# Side-chain variants of a nanobody against a DUF5959 family protein

The target was a DUF5959 family protein, with this sequence: MKDGLRPGEDRSVLGDERAAMGDSPPRELISLSDDEGNSVTVNVLGRNPRWTAGLNAEIVVKTPFVSGRINLALYVSKLESWADALGRLDAGEDVAWMEMSRGPSIFIQLTGECDCPEVVVEDESGSMVTVRVPLIPPDDWIADHRQRLHQVMSYWVPLLSG

Its binding site comprised helical residues from Val76 to Asp90 and from Ala143 to Ser161, together with a loop bearing Trp51, Thr52 and Ala53.

The starting binder was a nanobody of 122 residues: EVQLVESGGGVVQPGGSLRLSCAASGFIFSRYTMYWYRQAAGIERELIASIFSDGYAVYADSVKGRFTISRDNSENTMYLQMNSLRAEDTGLYYCVKINTDGDSPTPPPGVWGQGTLVTVSS

In silico complex, binder last:
Amino acid sequence: MKDGLRPGEDRSVLGDERAAMGDSPPRELISLSDDEGNSVTVNVLGRNPRWTAGLNAEIVVKTPFVSGRINLALYVSKLESWADALGRLDAGEDVAWMEMSRGPSIFIQLTGECDCPEVVVEDESGSMVTVRVPLIPPDDWIADHRQRLHQVMSYWVPLLSG
Amino acid sequence: EVQLVESGGGVVQPGGSLRLSCAASGFIFSRYTMYWYRQAAGIERELIASIFSDGYAVYADSVKGRFTISRDNSENTMYLQMNSLRAEDTGLYYCVKINTDGDSPTPPPGVWGQGTLVTVSS
């Protein structure tokens, strides 16, 4: 099912990917969606050839009302802070991922205004727009995202240390 | 200074078992996710197991059901119990701490030890 080049992948990764054991590199670090057409995703696009410790990524928000996209510089330190955030979510705590970093932030509130989860995406360093998306993700979404993080770490992190 | 010291590697026959240890110092161990990677000759490093600060473990499909990662936060030590070892498990095994400071792309993404060698041969 996989066709063509993926956006954001560099030339060296593309060559290795074709010779590797598996399919395409894991891209979706975060994929939160519901049955109502709402989603917030974070996709890894590839290595940044100017950095040894970062990935090019994007945040995509889609709802029946609005859609938008923000560039994200996804340093490996942000992957570790996401690991911490997943642990806090699993313990029933709200999180503010990337709040203290330059660039966009994602807040996950387990009980929002409608007594349901909310994902808040802030683009403070860009458009200065904030989008609040109420959505009820599927059961086991935190465990699913721990597995997504493992796959992203497994594929991408060794390529950055090199 | 962060230090990670792996031990417990050796030579075993297929079907055997080994227990790897990673002794950590120089940081607040209990706050960090810890990782085991392995590297076979001529192959890129593979993340085989992660253990979150709360003890939740995630495994690569290649080792699920055979390997168990664990941590003892009071001893600043992470472990990897490896059972039902196979020839393809041969390689250098590294424990890893990922740096969380700053937005700088200049430092390496993590701290790696020298690794401990596991050889599975008949």
């Amino acid at each position: 099912m996989k066709d063509g080049l993926r956006p954001g992948e560099d030339r060296s990764v593309l060559g290795d990917e074709r010779a590797a054991m598996g399919d395409s590199p894991p891209r979706e670090l975060i994929s939160l969606s519901d049955d109502e057409g709402n989603s917030v995703t974070v996709n890894v696009l590839g290595r940044n050839p100017r950095w040894t410790a970062g990935l090019n990524a994007e945040i995509v928000v889609k709802t029946p009302f609005v859609s938008g996209r923000i560039n994200l510089a996804l340093y490996v330190s942000k992957l570790e802070s996401w690991a911490d955030a997943l642990g806090r979510l699993d313990a029933g705590e709200d999180v503010a991922w990337m709040e203290m970093s330059r660039g966009p932030s994602i807040f996950i509130q387990l009980t929002g205004e409608c007594d349901c989860p909310e994902v808040v995406v802030e683009d403070e360093s860009g458009s200065m727009v904030t989008v609040r998306v109420p959505l009820i993700p599927p059961d086991d979404w935190i465990a699913d995202h721990r597995q997504r993080l493992h796959q992203v770490m497994s594929y991408w992190v060794p390529l950055l240390s090199g | 200074e962060v230090q990670l010291v792996e031990s417990g590697g050796g030579v075993v026959q297929p079907g055997g078992s080994l227990r790897l240890s990673c002794a950590a110092s120089g940081f607040i161990f209990s706050r960090y996710t810890m990782y085991w990677y392995r590297q076979a000759a001529g192959i890129e490093r593979e993340l085989i197991a992660s253990i979150f600060s709360d003890g939740y473990a995630v495994y690569a499909d290649s080792v699920k059901g055979r390997f168990t990662i664990s941590r003892d936060n009071s001893e600043n030590t992470m472990y990897l119990q490896m059972n039902s070892l196979r020839a393809e498990d041969t390689g250098l095994y590294y424990c890893v701490k990922i740096n969380t400071d700053g937005d700088s792309p200049t430092p390496p993404p993590g701290v790696w030890g020298q690794g401990t060698l596991v050889t599975v041969s008949s």

Residues were numbered sequentially along each chain, not by an antibody scheme. Each round made one binder edit to the current lead, initially this starting design. All structures and outcomes were predicted computationally, and none was measured.

## CDR1 and CDR3 around target Glu80

In round 1, changing threonine 33 to valine sharply lowered predicted affinity. Thr33 had formed a backbone hydrogen bond to target Glu80, and the variant could not be placed reliably. Valine retains that backbone, so the bond alone did not explain the loss.

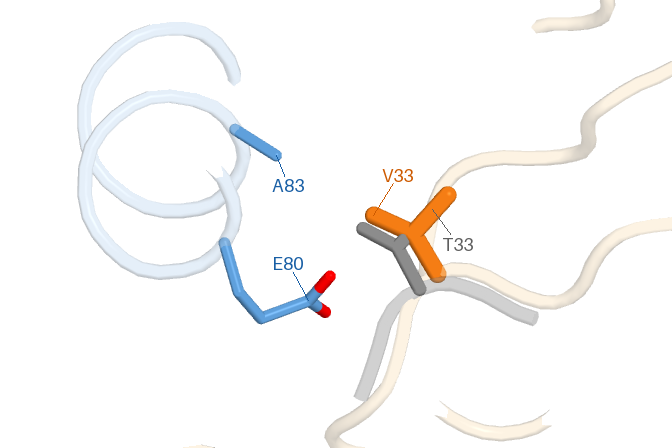
Threonine 33 (gray) to valine (orange), with target Glu80 and Ala83 (blue). Throughout, dashed lines are the polar contacts of just the one model drawn; the text goes by what most predictions agree on, which may be fewer bonds.

Round 2 evaluated aspartate 103 to alanine, which gave a much tighter predicted binder and became the current lead. Asp103 had lain against target Tyr75 and Ser101 and hydrogen-bonded to the backbone of target Arg102. Alanine made no persistent contact, but binder Tyr32 now met target Glu80, and binder Pro109 met target Ala53. Holding a carboxylate partly out of water may have cost more than its contacts returned.

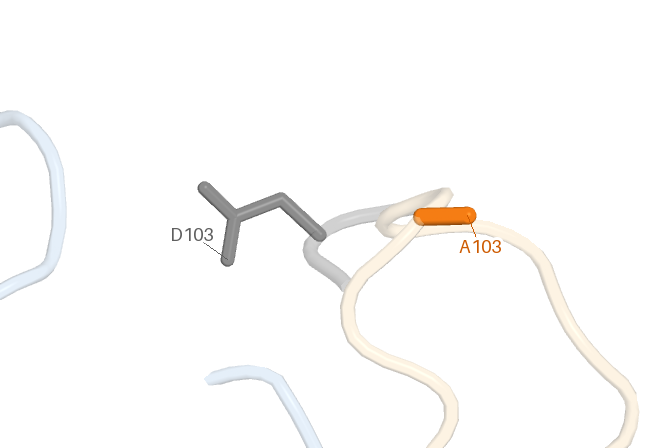
Aspartate 103 to alanine, with the earlier binder superimposed on the new pose.

With threonine 100 to valine, in round 3, modelled binding worsened. Threonine had touched target Ser77 and Glu80, whereas valine kept only Glu80, and both contacts gained in round 2 disappeared. The hydroxyl probably suited these polar neighbours better than a methyl group.

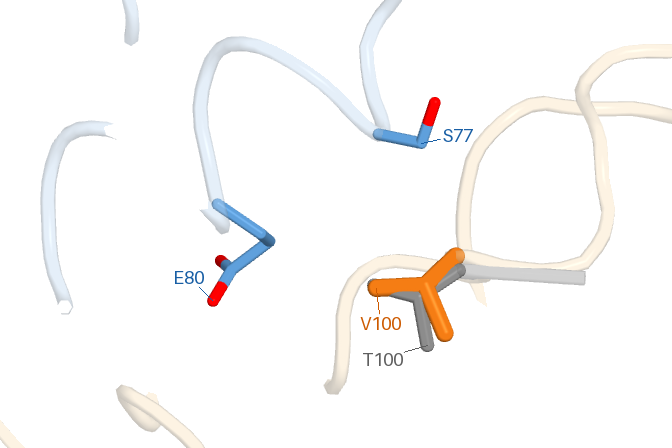
Threonine 100 to valine, beside target Ser77 and Glu80.

The isoleucine 98 to glycine edit of round 4 greatly reduced computed affinity. Ile98 had nestled against target Val76, Glu80 and Met153, and without it no dependable complex emerged. Glycine presumably emptied a hydrophobic junction between the helices and may also have loosened CDR3.

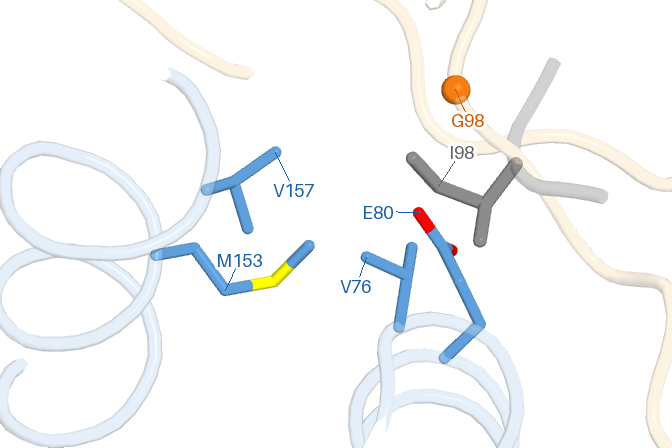
Isoleucine 98 to glycine, among target Val76, Glu80, Met153 and Val157.

## The CDR2 face and the CDR3 edge

In silico, valine 58 to serine lowered affinity steeply in round 5. Valine had rested on target Arg146 and His150, while the variant's placement was uncertain. A small polar side chain was probably a poor cover for the arginine's aliphatic stem and the histidine ring.

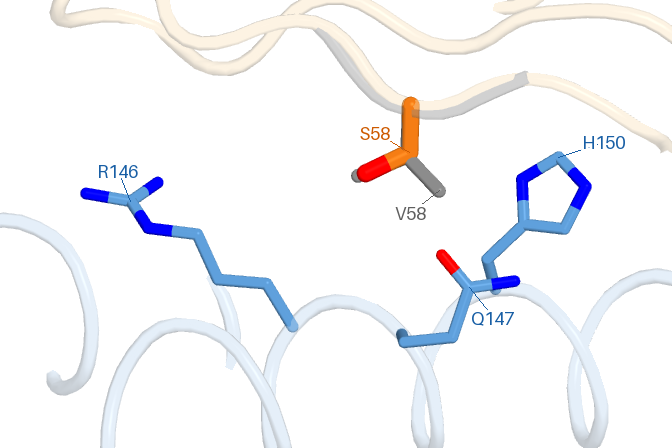
Valine 58 to serine, overlaid on the earlier pose, with target Arg146, Gln147 and His150.

Round 6 examined tyrosine 56 to aspartate, and the result was a looser predicted binder than the current lead. Packing against target Arg146 gave way to a salt bridge with it. Binder Arg45 gained contacts with target Pro158, but binder Tyr32, Ser50 and Phe52 lost theirs with target Glu80, His150 and Leu149, respectively. Charge pairing apparently could not replace the ring's broad surface.

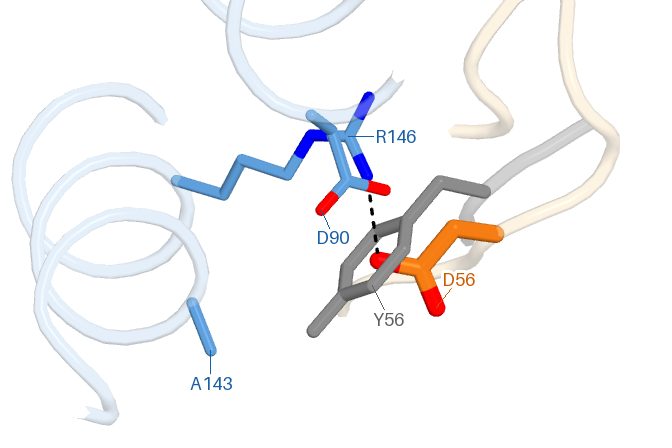
Tyrosine 56 to aspartate, near target Asp90, Ala143 and Arg146.

For proline 107 to serine, in round 7, computed binding improved, and the edit was carried forward. Proline had only grazed target Ala53, and serine likewise skimmed target Thr52 and Ala53, while binder Arg45 gained packing against target Pro158. The local contacts explained little, although a freer backbone may have helped CDR3 settle.

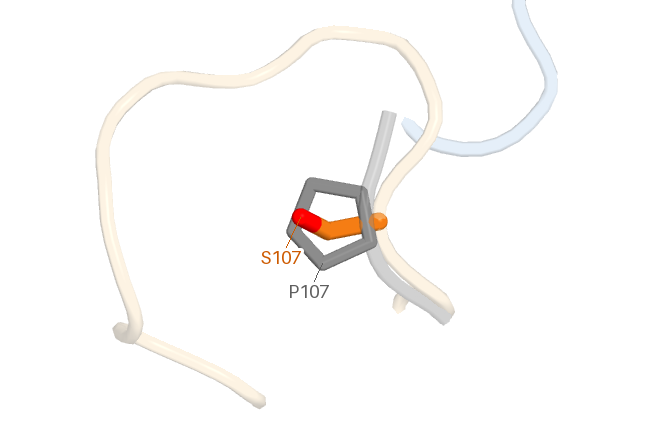
Proline 107 to serine in the binder.

In round 8, the valine 58 to glutamine edit severely reduced expected affinity. Valine had fitted against target Arg146, Gln147 and His150, but glutamine left the binding arrangement unresolved. Together with the serine result, this suggested a preference for a compact nonpolar group.

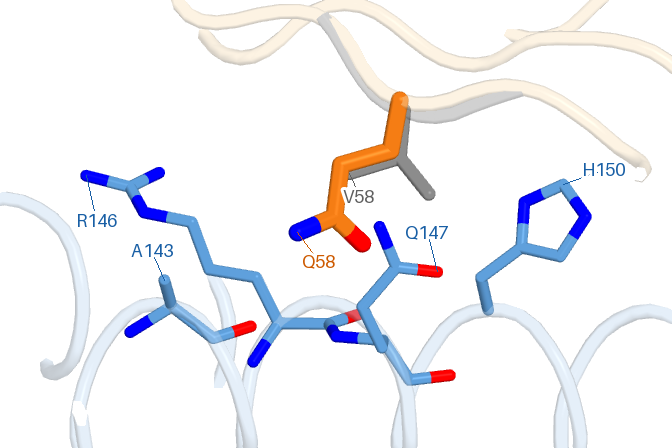
Valine 58 to glutamine, overlaid on the earlier pose, with target Ala143, Arg146, Gln147 and His150.

Changing tyrosine 59 to phenylalanine in round 9 left predicted affinity essentially unaltered, and tyrosine was kept. Either ring merely brushed target Gln147 and His150, so the hydroxyl seemed dispensable. A new backbone hydrogen bond from binder Leu47 to target His150 brought no evident benefit.

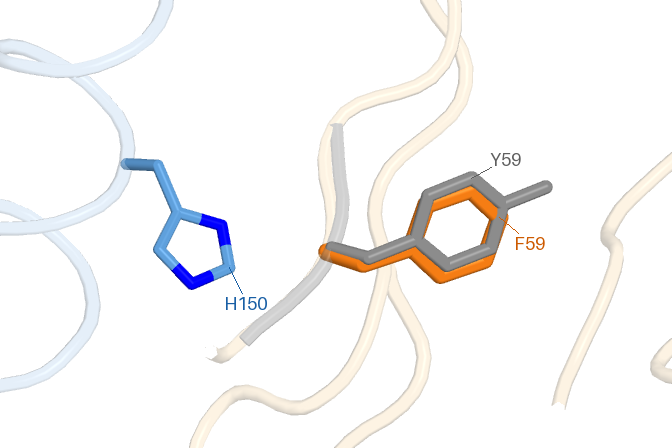
Tyrosine 59 to phenylalanine, beside target His150.

Round 10 tested phenylalanine 52 to asparagine, yielding a far looser modelled binder. The ring had packed against target Ala83, Arg146 and Leu149, spanning both helical stretches. The variant had no trustworthy orientation, plausibly because a short amide could not fill this largely nonpolar space.

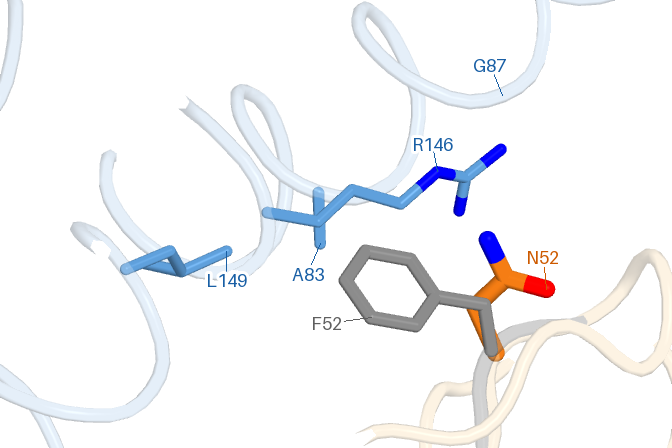
Phenylalanine 52 to asparagine, overlaid on the earlier pose, with target Ala83, Gly87, Arg146 and Leu149.

With aspartate 54 to glutamate, in round 11, predicted binding held about level, and the current lead stayed. Both acids formed a salt bridge with target Arg146 while lying near the like charge of target Asp90. The extra length apparently preserved this balance, and packing elsewhere showed both gains and losses.

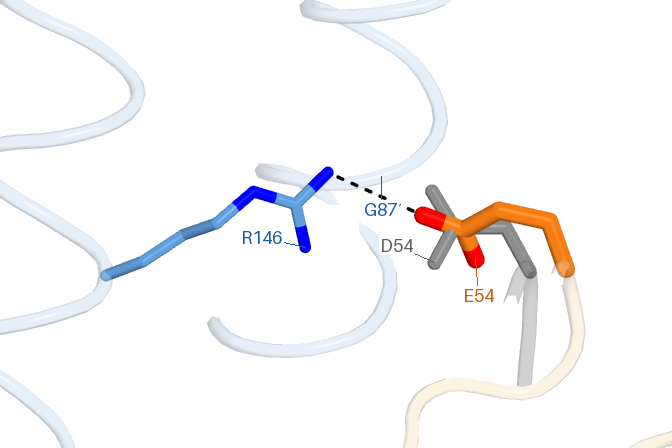
Aspartate 54 to glutamate, with target Gly87 and Arg146.

## Aromatic contacts and the target loop

The tyrosine 35 to isoleucine edit of round 12 greatly reduced modelled affinity. Isoleucine still met target Met153 but lacked tyrosine's hydrogen bond to target Glu80, and binder Arg45 lost contact with target Pro158. The ring's shape, its hydroxyl or both could have mattered.

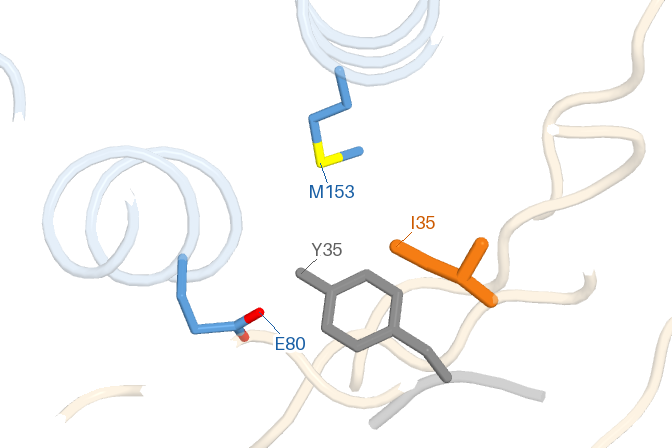
Tyrosine 35 to isoleucine, with target Glu80 and Met153.

In round 13, proline 105 to glutamate scarcely altered computed affinity and was not retained. Packing against target Trp51 and the backbone-to-backbone hydrogen bond with target Thr52 both survived, and glutamate also reached target Tyr75. A contact made through the main chain probably explained this tolerance.

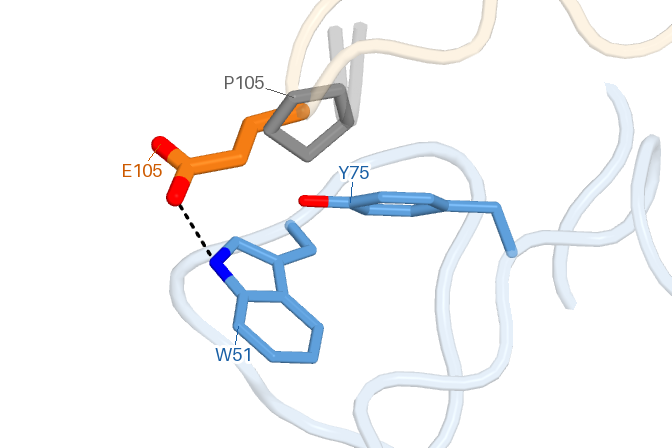
Proline 105 to glutamate, beside target Trp51 and Tyr75.

Round 14 assessed threonine 106 to asparagine, giving a tighter predicted binder that became the current lead. Both residues made only glancing contact with target Thr52. Binder Ile98 gained packing against target Leu79, whereas binder Arg45 and Ala103 lost contacts that the previous lead had made with target Pro158 and Tyr75. Any benefit was therefore probably indirect. The hydrogen bond from binder Tyr35 to target Glu80 also vanished, suggesting that its loss alone had not explained round 12.

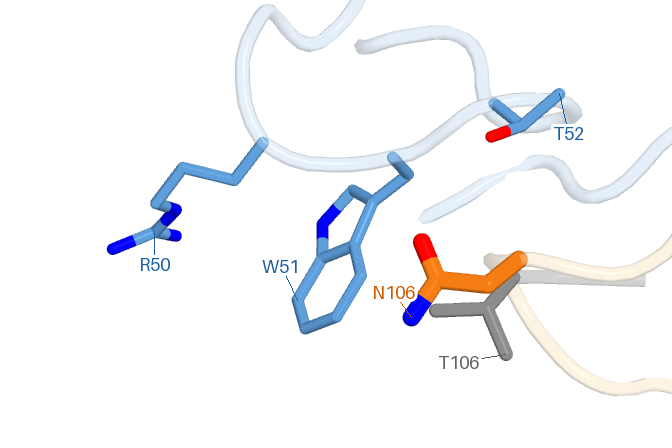
Threonine 106 to asparagine, near target Arg50, Trp51 and Thr52.

For serine 107 to asparagine, in round 15, computed binding worsened. Neither residue did more than graze target Thr52 and Ala53. Some contacts appeared elsewhere, including the bond from binder Tyr35 to target Glu80, but binder Ser50 lost its bond to target His150 and binder Ile98 left target Leu79. The larger residue may have shifted how the loop sat.

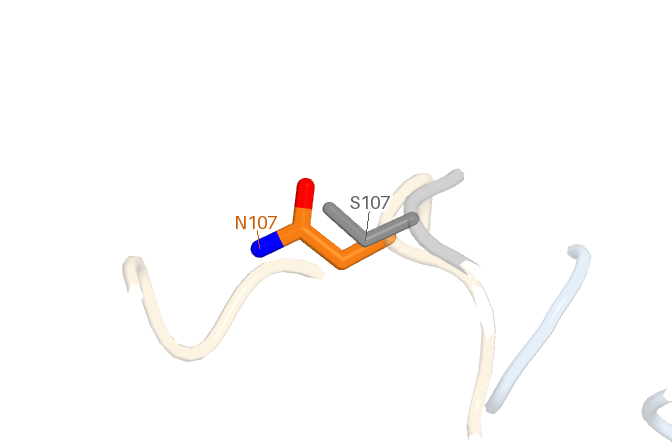
Serine 107 to asparagine in the binder.

Repeated on the current lead in round 16, phenylalanine 52 to asparagine again cut predicted affinity sharply. The ring had still contacted target Ala83, Arg146 and Leu149, and no reliable complex was obtained without it. The intervening CDR3 edit had evidently not made it dispensable.

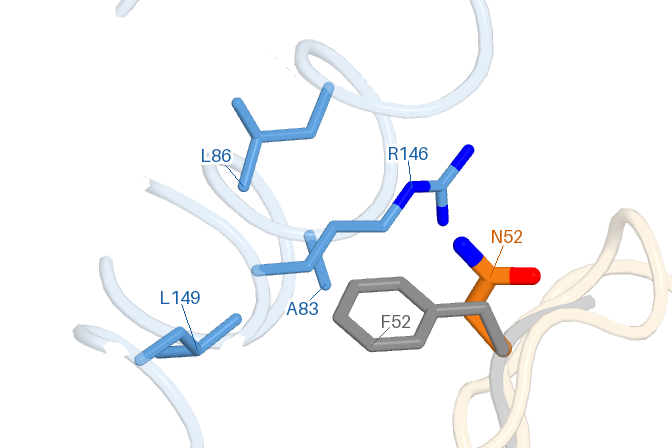
Phenylalanine 52 to asparagine, overlaid on the earlier pose, with target Ala83, Leu86, Arg146 and Leu149.

In round 17, asparagine 106 to glycine lowered modelled affinity. Glycine turned a marginal contact with target Thr52 into a backbone hydrogen bond, but binder Ile98 lost its packing against target Leu79. That loss, or greater loop flexibility, may have outweighed the new bond.

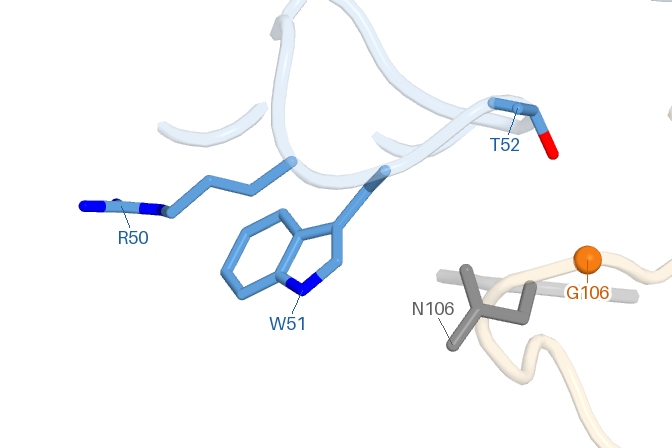
Asparagine 106 to glycine, near target Arg50, Trp51 and Thr52.

## The interface as a whole

The best design came from round 14 and combined aspartate 103 to alanine, proline 107 to serine and threonine 106 to asparagine. It was predicted to bind far better than the start, with a confidently modelled interface.

Its sequence was: EVQLVESGGGVVQPGGSLRLSCAASGFIFSRYTMYWYRQAAGIERELIASIFSDGYAVYADSVKGRFTISRDNSENTMYLQMNSLRAEDTGLYYCVKINTDGASPNSPPGVWGQGTLVTVSS

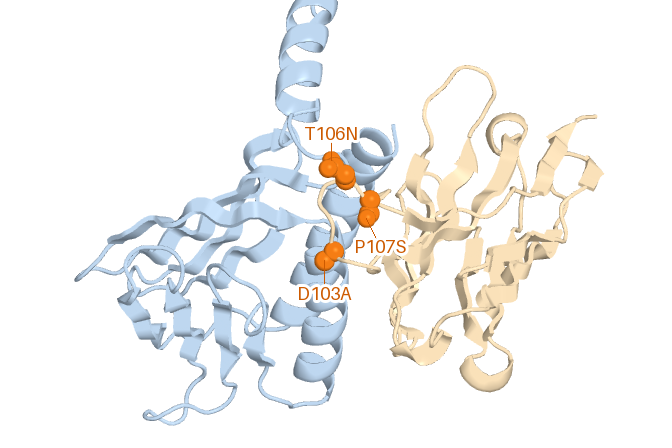
The final complex, with the target pale blue, the binder pale orange and side chains differing from the start as orange spheres.

The predictions favored a binder that covered the target helices with aromatic and branched nonpolar side chains: Phe52 against target Ala83, Arg146 and Leu149; Val58 against target Arg146, Gln147 and His150; Ile98 against target Val76, Leu79, Glu80 and Met153; and Tyr35 against target Met153. They also preferred tyrosine to aspartate at binder position 56, and threonine to valine at positions 33 and 100, beside target Glu80. In CDR3, alanine at 103, asparagine at 106 and serine at 107 fared best despite little direct contact. Binder positions 54, 59 and 105 tolerated the single alternative tried at each.

The predictions argued against aspartate at 103, against removing the side chain at 98, and against polar replacements at 52 and 58. An added salt bridge or hydrogen bond was no assurance of better predicted binding when packing was lost alongside it.